# Shaping a minibinder against YqkB

How does a small protein grip a surface that mixes exposed backbone, acidic side chains and a hydrophobic patch? This site on YqkB, an uncharacterized protein from Bacillus subtilis, presents all three. Its polar groups need new partners when they give up water, while its nonpolar groups need a close-fitting cover.

Target sequence: MNIHVTDAAKQALQQAFDANPGKKAQLRYDAEGCGCAVSGVPTIWLAEELTGQCEQLETNGIPLYIQSSQKVFFDDQMTIDYNEKAKTLALKSPAEMLSPRMSILVK

Starting binder, 80 residues: GRVEIFIEARSADEALRALERALRAADLEEPEFLFELRLRQGGRRRGKTTLFRRPPGTSPEAFAERMRERVRRVIRALAQ

This is the structural model for those sequences.
Amino acid sequence: MNIHVTDAAKQALQQAFDANPGKKAQLRYDAEGCGCAVSGVPTIWLAEELTGQCEQLETNGIPLYIQSSQKVFFDDQMTIDYNEKAKTLALKSPAEMLSPRMSILVK
Amino acid sequence: GRVEIFIEARSADEALRALERALRAADLEEPEFLFELRLRQGGRRRGKTTLFRRPPGTSPEAFAERMRERVRRVIRALAQ
Repeated sequence: MNIHVTDAAKQALQQAFDANPGKKAQLRYDAEGCGCAVSGVPTIWLAEELTGQCEQLETNGIPLYIQSSQKVFFDDQMTIDYNEKAKTLALKSPAEMLSPRMSILVK
Repeated sequence: GRVEIFIEARSADEALRALERALRAADLEEPEFLFELRLRQGGRRRGKTTLFRRPPGTSPEAFAERMRERVRRVIRALAQ
């Protein structure tokens, strides 16, 4: 599983890392979603400790982790892009828009 | 346009059968497919919403098979 992080997305992620020293970034799929949504969504969690059996993703210089059991909700090759207009990340693959607006959640 | 496929099911088997019926009925020439998957088991509700767009150079048949494979794997994971 490989993730390409665009330069603009790297800048946004680096700002979040700088604001949260000591925390690790984990790509997550919350299959139950939030209380007001009926579908799950992908998110990035910043937390001091990883949850579950995690592995490090192959990226272009951004330390990012995933729980191995959640890999099925993602594609083998993805891009984390930055939507300048919305000021949010986006997650996509060649054939799939997995999230047009992906949040960073500080835990 | 866009094909929109909504699947709400109480088991993986029910969802997989609904997927096959929906793909059989769909216009495979359409370039975009929005899937909304909802699985309700044992009081739990899990789901995934995703948009597929056919890549340049991919036939409608090859695209449909890729969507089928991907969505089947997701359905099974949601049922676990």

All structures and binding outcomes here come from computational prediction, and none has been measured experimentally.

At the start, the binder's third strand makes backbone hydrogen bonds through G47 to target Y29, A31 and G40, through L51 to target M97, and through R53 to target A95. Its second helix covers target V72 and F73 and extends R70 to target E96.

Each design adds substitutions to the incumbent, the best binder so far. Residues belong to the binder unless marked as the target's.

## R53E+R66Y

What comes of pairing R53E in the third strand with R66Y in the second helix? Together they are predicted to strengthen binding, and both enter the incumbent.

Position 53 keeps its backbone hydrogen bond to target A95 despite the charge reversal. R66 has no stable partner, whereas Y66 hydrogen-bonds to target D75 and lies against target A95. A ring tipped with a hydroxyl suits this mix of nonpolar and acidic neighbours, though neither substitution can take sole credit.

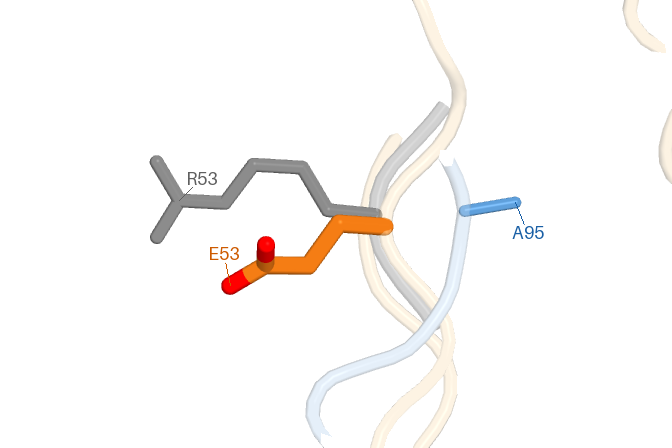
R53E beside target A95, with the old side chain gray, the new one orange and target residues blue. Here and below, any dashes link polar atoms that lie close in one sampled model; the description keeps to bonds found in a majority of the models.

## L19A

Does L19A, which shortens a side chain in the first helix, matter? It is predicted to strengthen binding and is carried forward.

Neither leucine nor alanine here makes a lasting contact with YqkB. Elsewhere, Y66 gains a hydrogen bond to target E96. A shift in the binder's internal packing may be responsible, but the contacts do not show how.

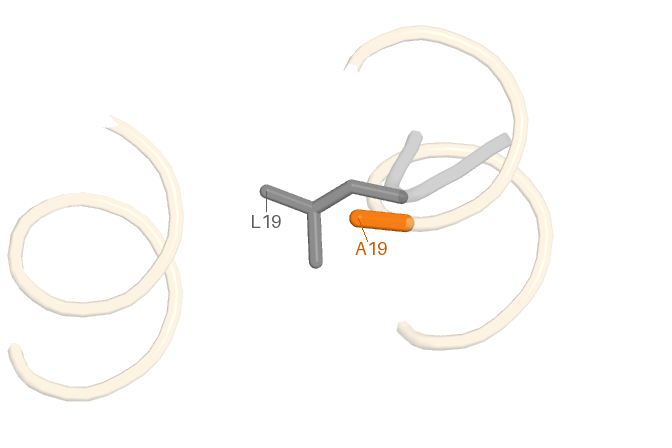
L19A, with no target residue near enough to be drawn.

## G47D+T50S

How does the third strand take G47D+T50S? Predicted binding is about unchanged, so the incumbent stays.

D47 preserves the backbone bonds to target Y29 and A31 and adds packing against target S39. S50 gives up threonine's hydrogen bonds to target E96 and M97. Y66 also loses its bond to target E96, while K48 gains contact with target F73. Gains and losses may cancel.

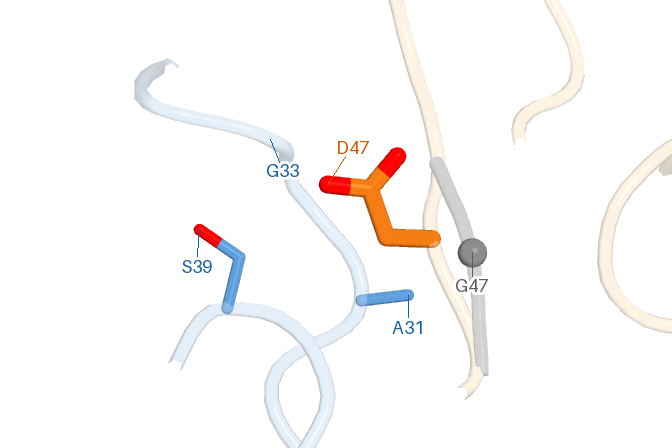
G47D with target A31, G33 and S39.

## Y66I

What happens when Y66I trades an aromatic side chain for a branched one? It is predicted to weaken binding sharply.

Isoleucine has no hydroxyl for target D75 and E96, and it only grazes target A95. T50 loses its hydrogen bonds too, and new contacts, including a salt bridge from R70 to target D75, do not compensate. This helix position appears to need tyrosine's reach and polar tip.

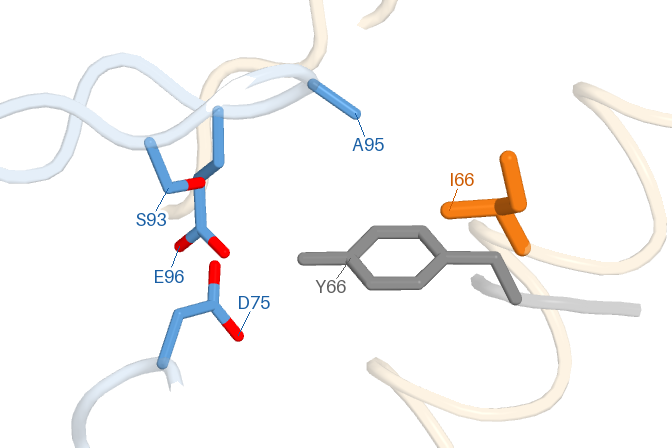
Y66I with target D75, S93, A95 and E96.

## K48F+T49P

And K48F+T49P, side by side in the third strand? This design is predicted to strengthen binding and becomes the incumbent.

K48 rests on target Y29, which F48 merely brushes. P49 settles against target G40, where threonine only skims target Y29 and S39. In the helix, R73 gains target V72 while R70 lets go of target F74. Proline may hold the backbone in a suitable shape, but the two effects cannot be separated.

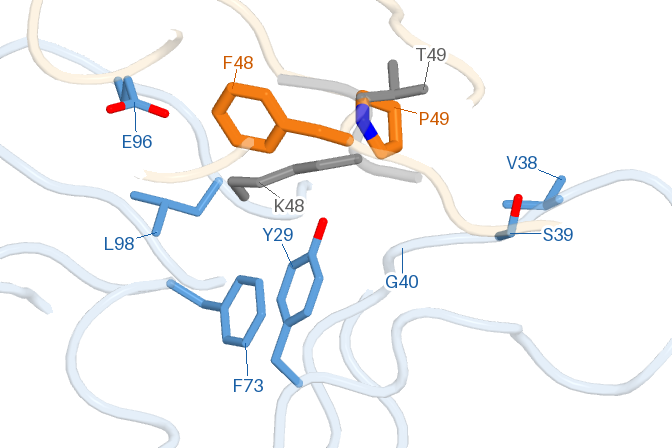
K48F+T49P among target Y29, V38, S39, G40, F73, E96 and L98.

## T50R+F63W

What follows when T50R+F63W enlarges a strand residue and a helix residue? Binding is predicted to hold level, and neither substitution is kept.

R50 exchanges threonine's hydrogen bonds for a salt bridge to target E96, a bond to the backbone of target F73 and packing that extends to target L98. W63 meets target A95 more fully than phenylalanine does, while R73 leaves target V72. Added contacts need not mean a better design.

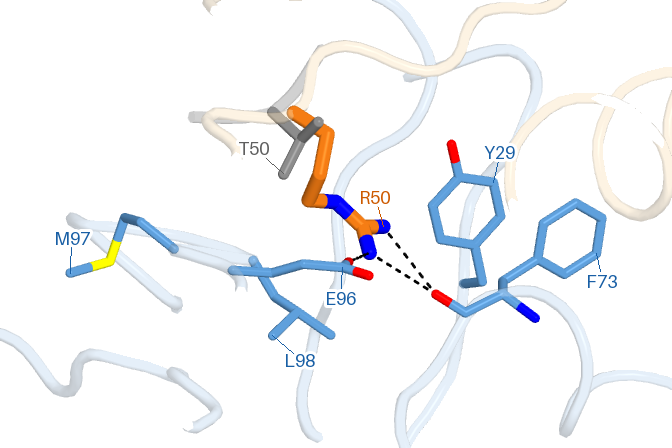
T50R with target Y29, F73, E96, M97 and L98.

## T50K+R73Y

How does T50K in the strand fare alongside R73Y in the second helix? The pair is predicted to weaken binding greatly.

In the incumbent, T50 bonds to target E96 and M97, and R73 leans on target V72. The new binder cannot be placed reliably, so its contacts offer no explanation, and either substitution could be responsible.

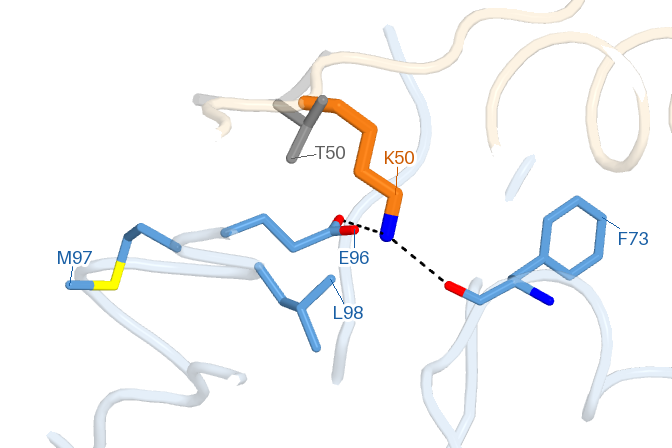
T50K with target F73, E96, M97 and L98.

## R44W+R46N

What if R44W+R46N removes two positive charges from the third strand? A large weakening of binding is predicted.

R46 lies across target A31 and E32, which the shorter asparagine hardly reaches. Position 44 stays peripheral. Contacts appear at target G35 and V38, but G47 loses its bond to target A31, P49 leaves target G40, and T50 releases target M97. The arginines may help seat the strand beside the acidic loop.

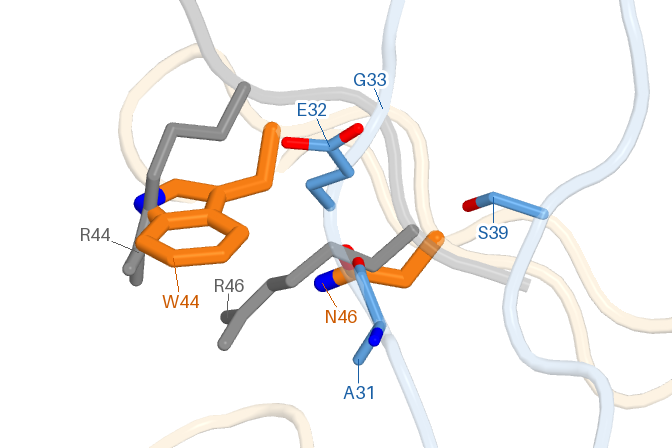
R44W+R46N with target A31, E32, G33 and S39.

## R70V

What does R70V do in the second helix? It is predicted to weaken binding severely.

R70 packs against target E96, forms a salt bridge with it and hydrogen-bonds to the backbone of target F73. Valine can supply neither polar interaction, and the binder's position becomes uncertain. This suggests that the arginine is an anchor.

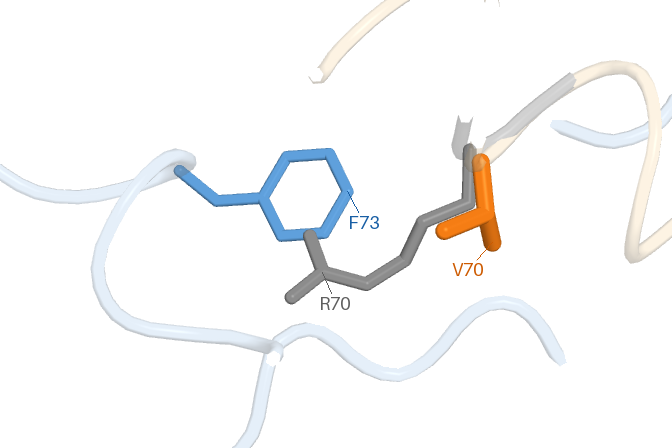
R70V near target F73, with the old binder laid onto the new pose.

## E53A+A77L

How does E53A+A77L, shrinking a strand residue and enlarging a helix residue, turn out? Predicted binding weakens substantially.

A53 retains the backbone bond to target A95, and L77 covers target V72 and F73 as alanine does. F48 and Y66 even gain packing, so the contacts do not explain the loss. Crowding by leucine is possible, but it is not tested alone.

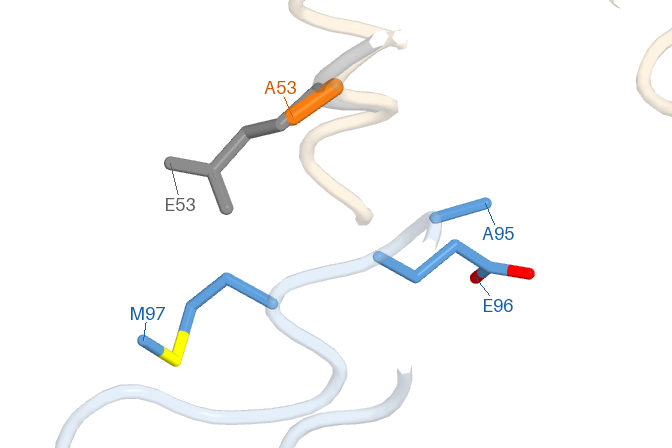
E53A with target A95, E96 and M97.

## T50S+E53M

What about T50S+E53M, both in the third strand? They are predicted to leave binding much as it is, and the incumbent remains.

S50 keeps a hydrogen bond to target E96 but lacks the one to target M97. M53 holds the backbone pairing with target A95 and lays its flexible side chain along target E96 and M97. That packing may offset serine's lost bond.

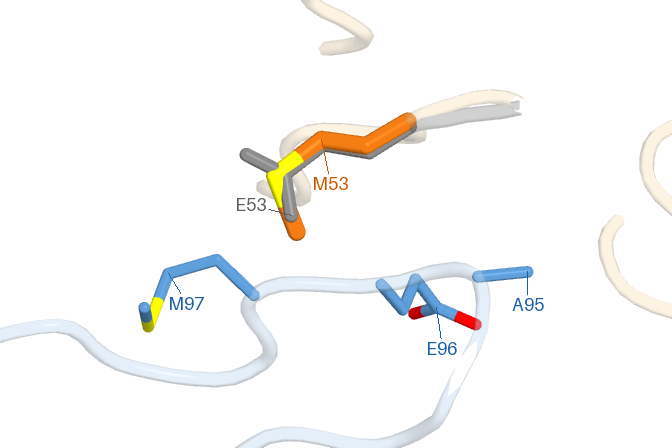
E53M with target A95, E96 and M97.

## G47E

What changes when G47E gives this strand glycine an acidic side chain? The substitution is predicted to weaken binding.

The backbone bonds to target Y29 and A31 persist, and E47 adds a hydrogen bond to target S39. However, T50 loses target M97 and R73 loses target V72. Making room for a side chain may disturb the fit farther along.

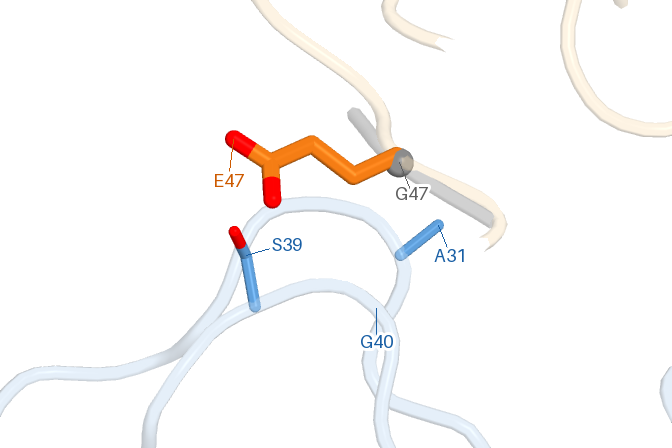
G47E with target A31, S39 and G40.

## G47D+T50F

Where does G47D+T50F, a shorter acid combined with an aromatic ring, lead? Binding is predicted to weaken.

D47 keeps glycine's backbone bonds, adds one to target G40 and touches target S39. F50 cannot make threonine's side-chain hydrogen bonds and scarcely meets target E96. R46 and P49 also lose their packing on target A31 and G40, respectively. Either substitution may contribute.

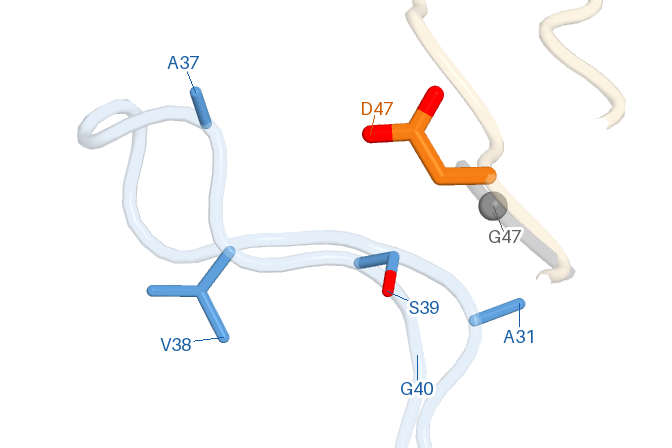
G47D with target A31, A37, V38, S39 and G40.

## R70L

How does R70L fare, given that leucine is longer than valine? It too is predicted to weaken binding drastically.

Again no dependable placement emerges. Leucine can mimic part of arginine's hydrocarbon stem, but cannot pair with target E96 or bond to the backbone of target F73. Both variants point to a need for the charged, hydrogen-bonding tip.

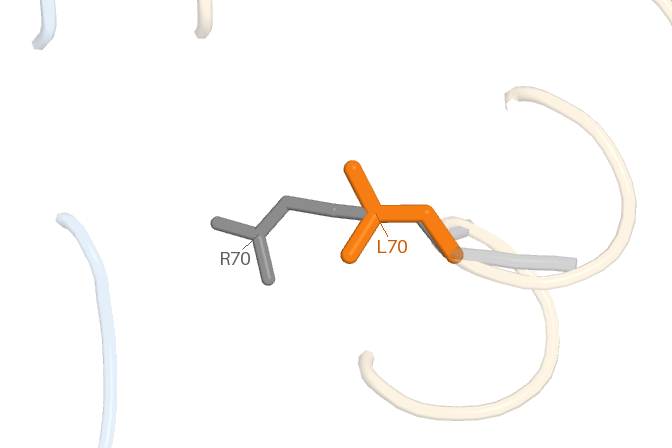
R70L, with the old binder laid onto the new pose and no target residue close enough to draw.

## G47D

What does G47D do by itself? It is predicted to weaken binding.

Aspartate packs against target S39 and hydrogen-bonds to it, but the backbone pairing with target A31 disappears, as does R46's packing there. Glycine probably allows a closer approach to this loop.

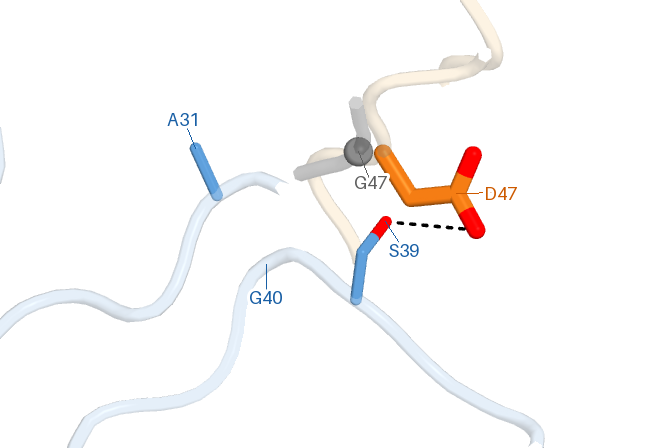
G47D with target A31, S39 and G40.

## G47D+T50S with F48 and P49 present

What does G47D+T50S do now that the incumbent carries K48F+T49P? This time it is predicted to weaken binding greatly.

D47 keeps the backbone bonds and engages target S39. S50 bonds to target E96 but not to target M97, and R46 slips off target A31. These changes do not readily explain so large a loss. Since the pair is neutral in the earlier background, a strand stiffened by proline may be less able to adjust.

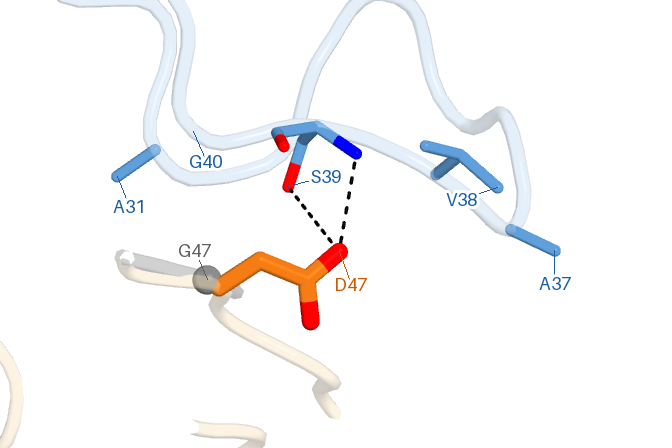
G47D with target A31, A37, V38, S39 and G40.

## T50Y

How does the middle of the strand respond to T50Y? The prediction is a steep weakening of binding.

Tyrosine reaches the backbone of target F73 and rests on target E96, but forfeits threonine's hydrogen bonds. G47 also loses its bonds to target Y29 and A31. The rigid ring may displace the strand, whereas flexible arginine is tolerated here alongside F63W.

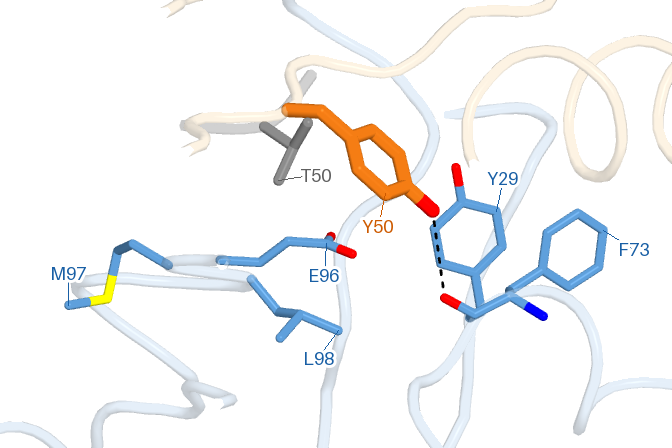
T50Y with target Y29, F73, E96, M97 and L98.

## P49Q+F52L

What results when P49Q+F52L replaces two rings in the strand? The combination is predicted to weaken binding by a wide margin.

Q49 contacts target V41 in place of target G40, while L52 sits on target E96 as phenylalanine does. T50 loses target M97 and R73 loses target V72. Releasing proline's constraint may shift the strand, though leucine could share the blame.

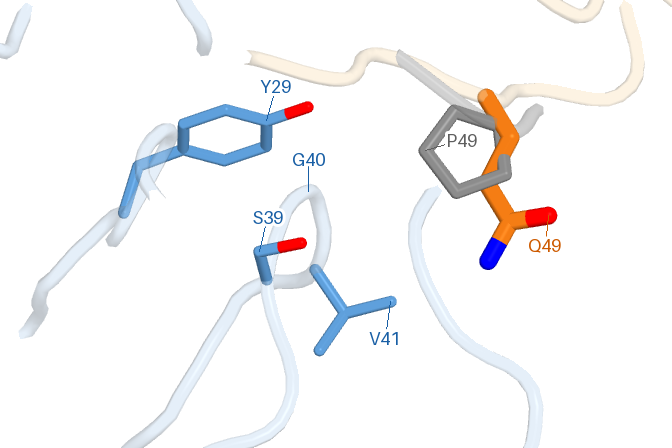
P49Q with target Y29, S39, G40 and V41.

## G47V+T50S

What if the glycine becomes a branched, nonpolar residue in G47V+T50S? Binding is predicted to weaken considerably.

V47 retains the backbone bonds and presses against target S39, while S50 bonds to target E96 but no longer to target M97. The contacts change too little to explain the size of the loss. Valine may strain a backbone shape that glycine adopts easily.

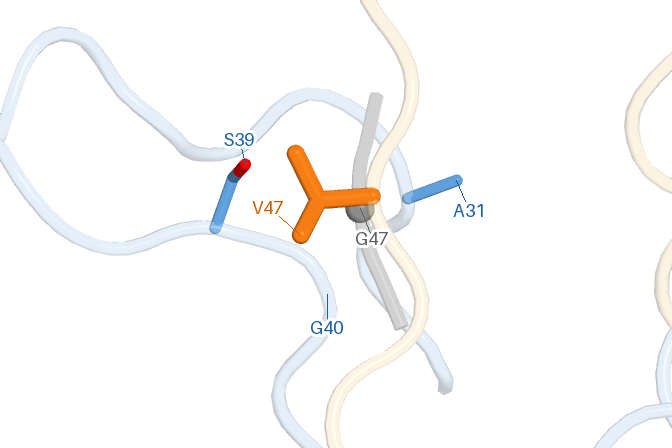
G47V with target A31, S39 and G40.

## The resulting binder

The best design is L19A+K48F+T49P+R53E+R66Y. It is predicted to bind far more strongly than the starting binder, and its interface is modelled with confidence.

Its sequence: GRVEIFIEARSADEALRAAERALRAADLEEPEFLFELRLRQGGRRRGFPTLFERPPGTSPEAFAEYMRERVRRVIRALAQ

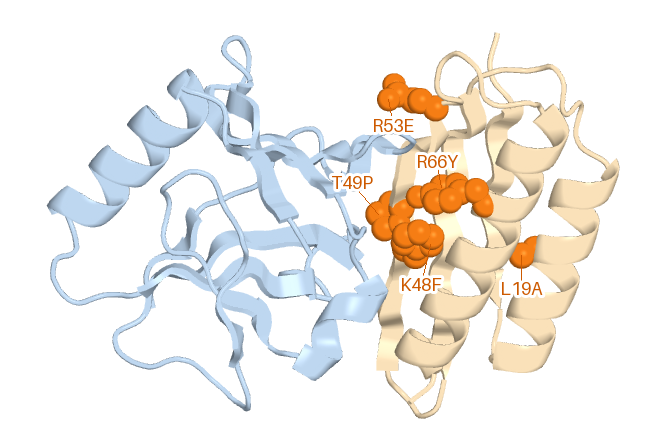
The whole final complex, with the target pale blue, the binder pale orange and side chains that differ from the start as orange spheres.

## What YqkB wants from a binder

The predictions favor a strand that pairs through its backbone, with G47 meeting target Y29 and A31, L51 meeting target M97, and position 53 meeting target A95. That last bond survives with varied side chains. The preferred strand has a long arginine at 46 beside target E32, glycine at 47, and the F48 and P49 pair, with proline against target G40. A small hydroxyl-bearing threonine at 50 links target E96 and M97, and F52 adds packing.

On the helix, they favor polar partners for the target's acids: tyrosine at 66 for target D75 and E96, and arginine at 70 for target E96 and the backbone of target F73. R73 and the nonpolar V74, A77 and L78 cover the patch formed by target V72 and F73.

They disfavor aliphatic replacements at 66 or 70, an aromatic ring at 50, and side chains at 47 once F48 and P49 are present. R44W+R46N, T50K+R73Y, E53A+A77L and P49Q+F52L are disfavored as pairs, with individual blame unresolved. Throughout, a new contact must be weighed against what it disturbs elsewhere.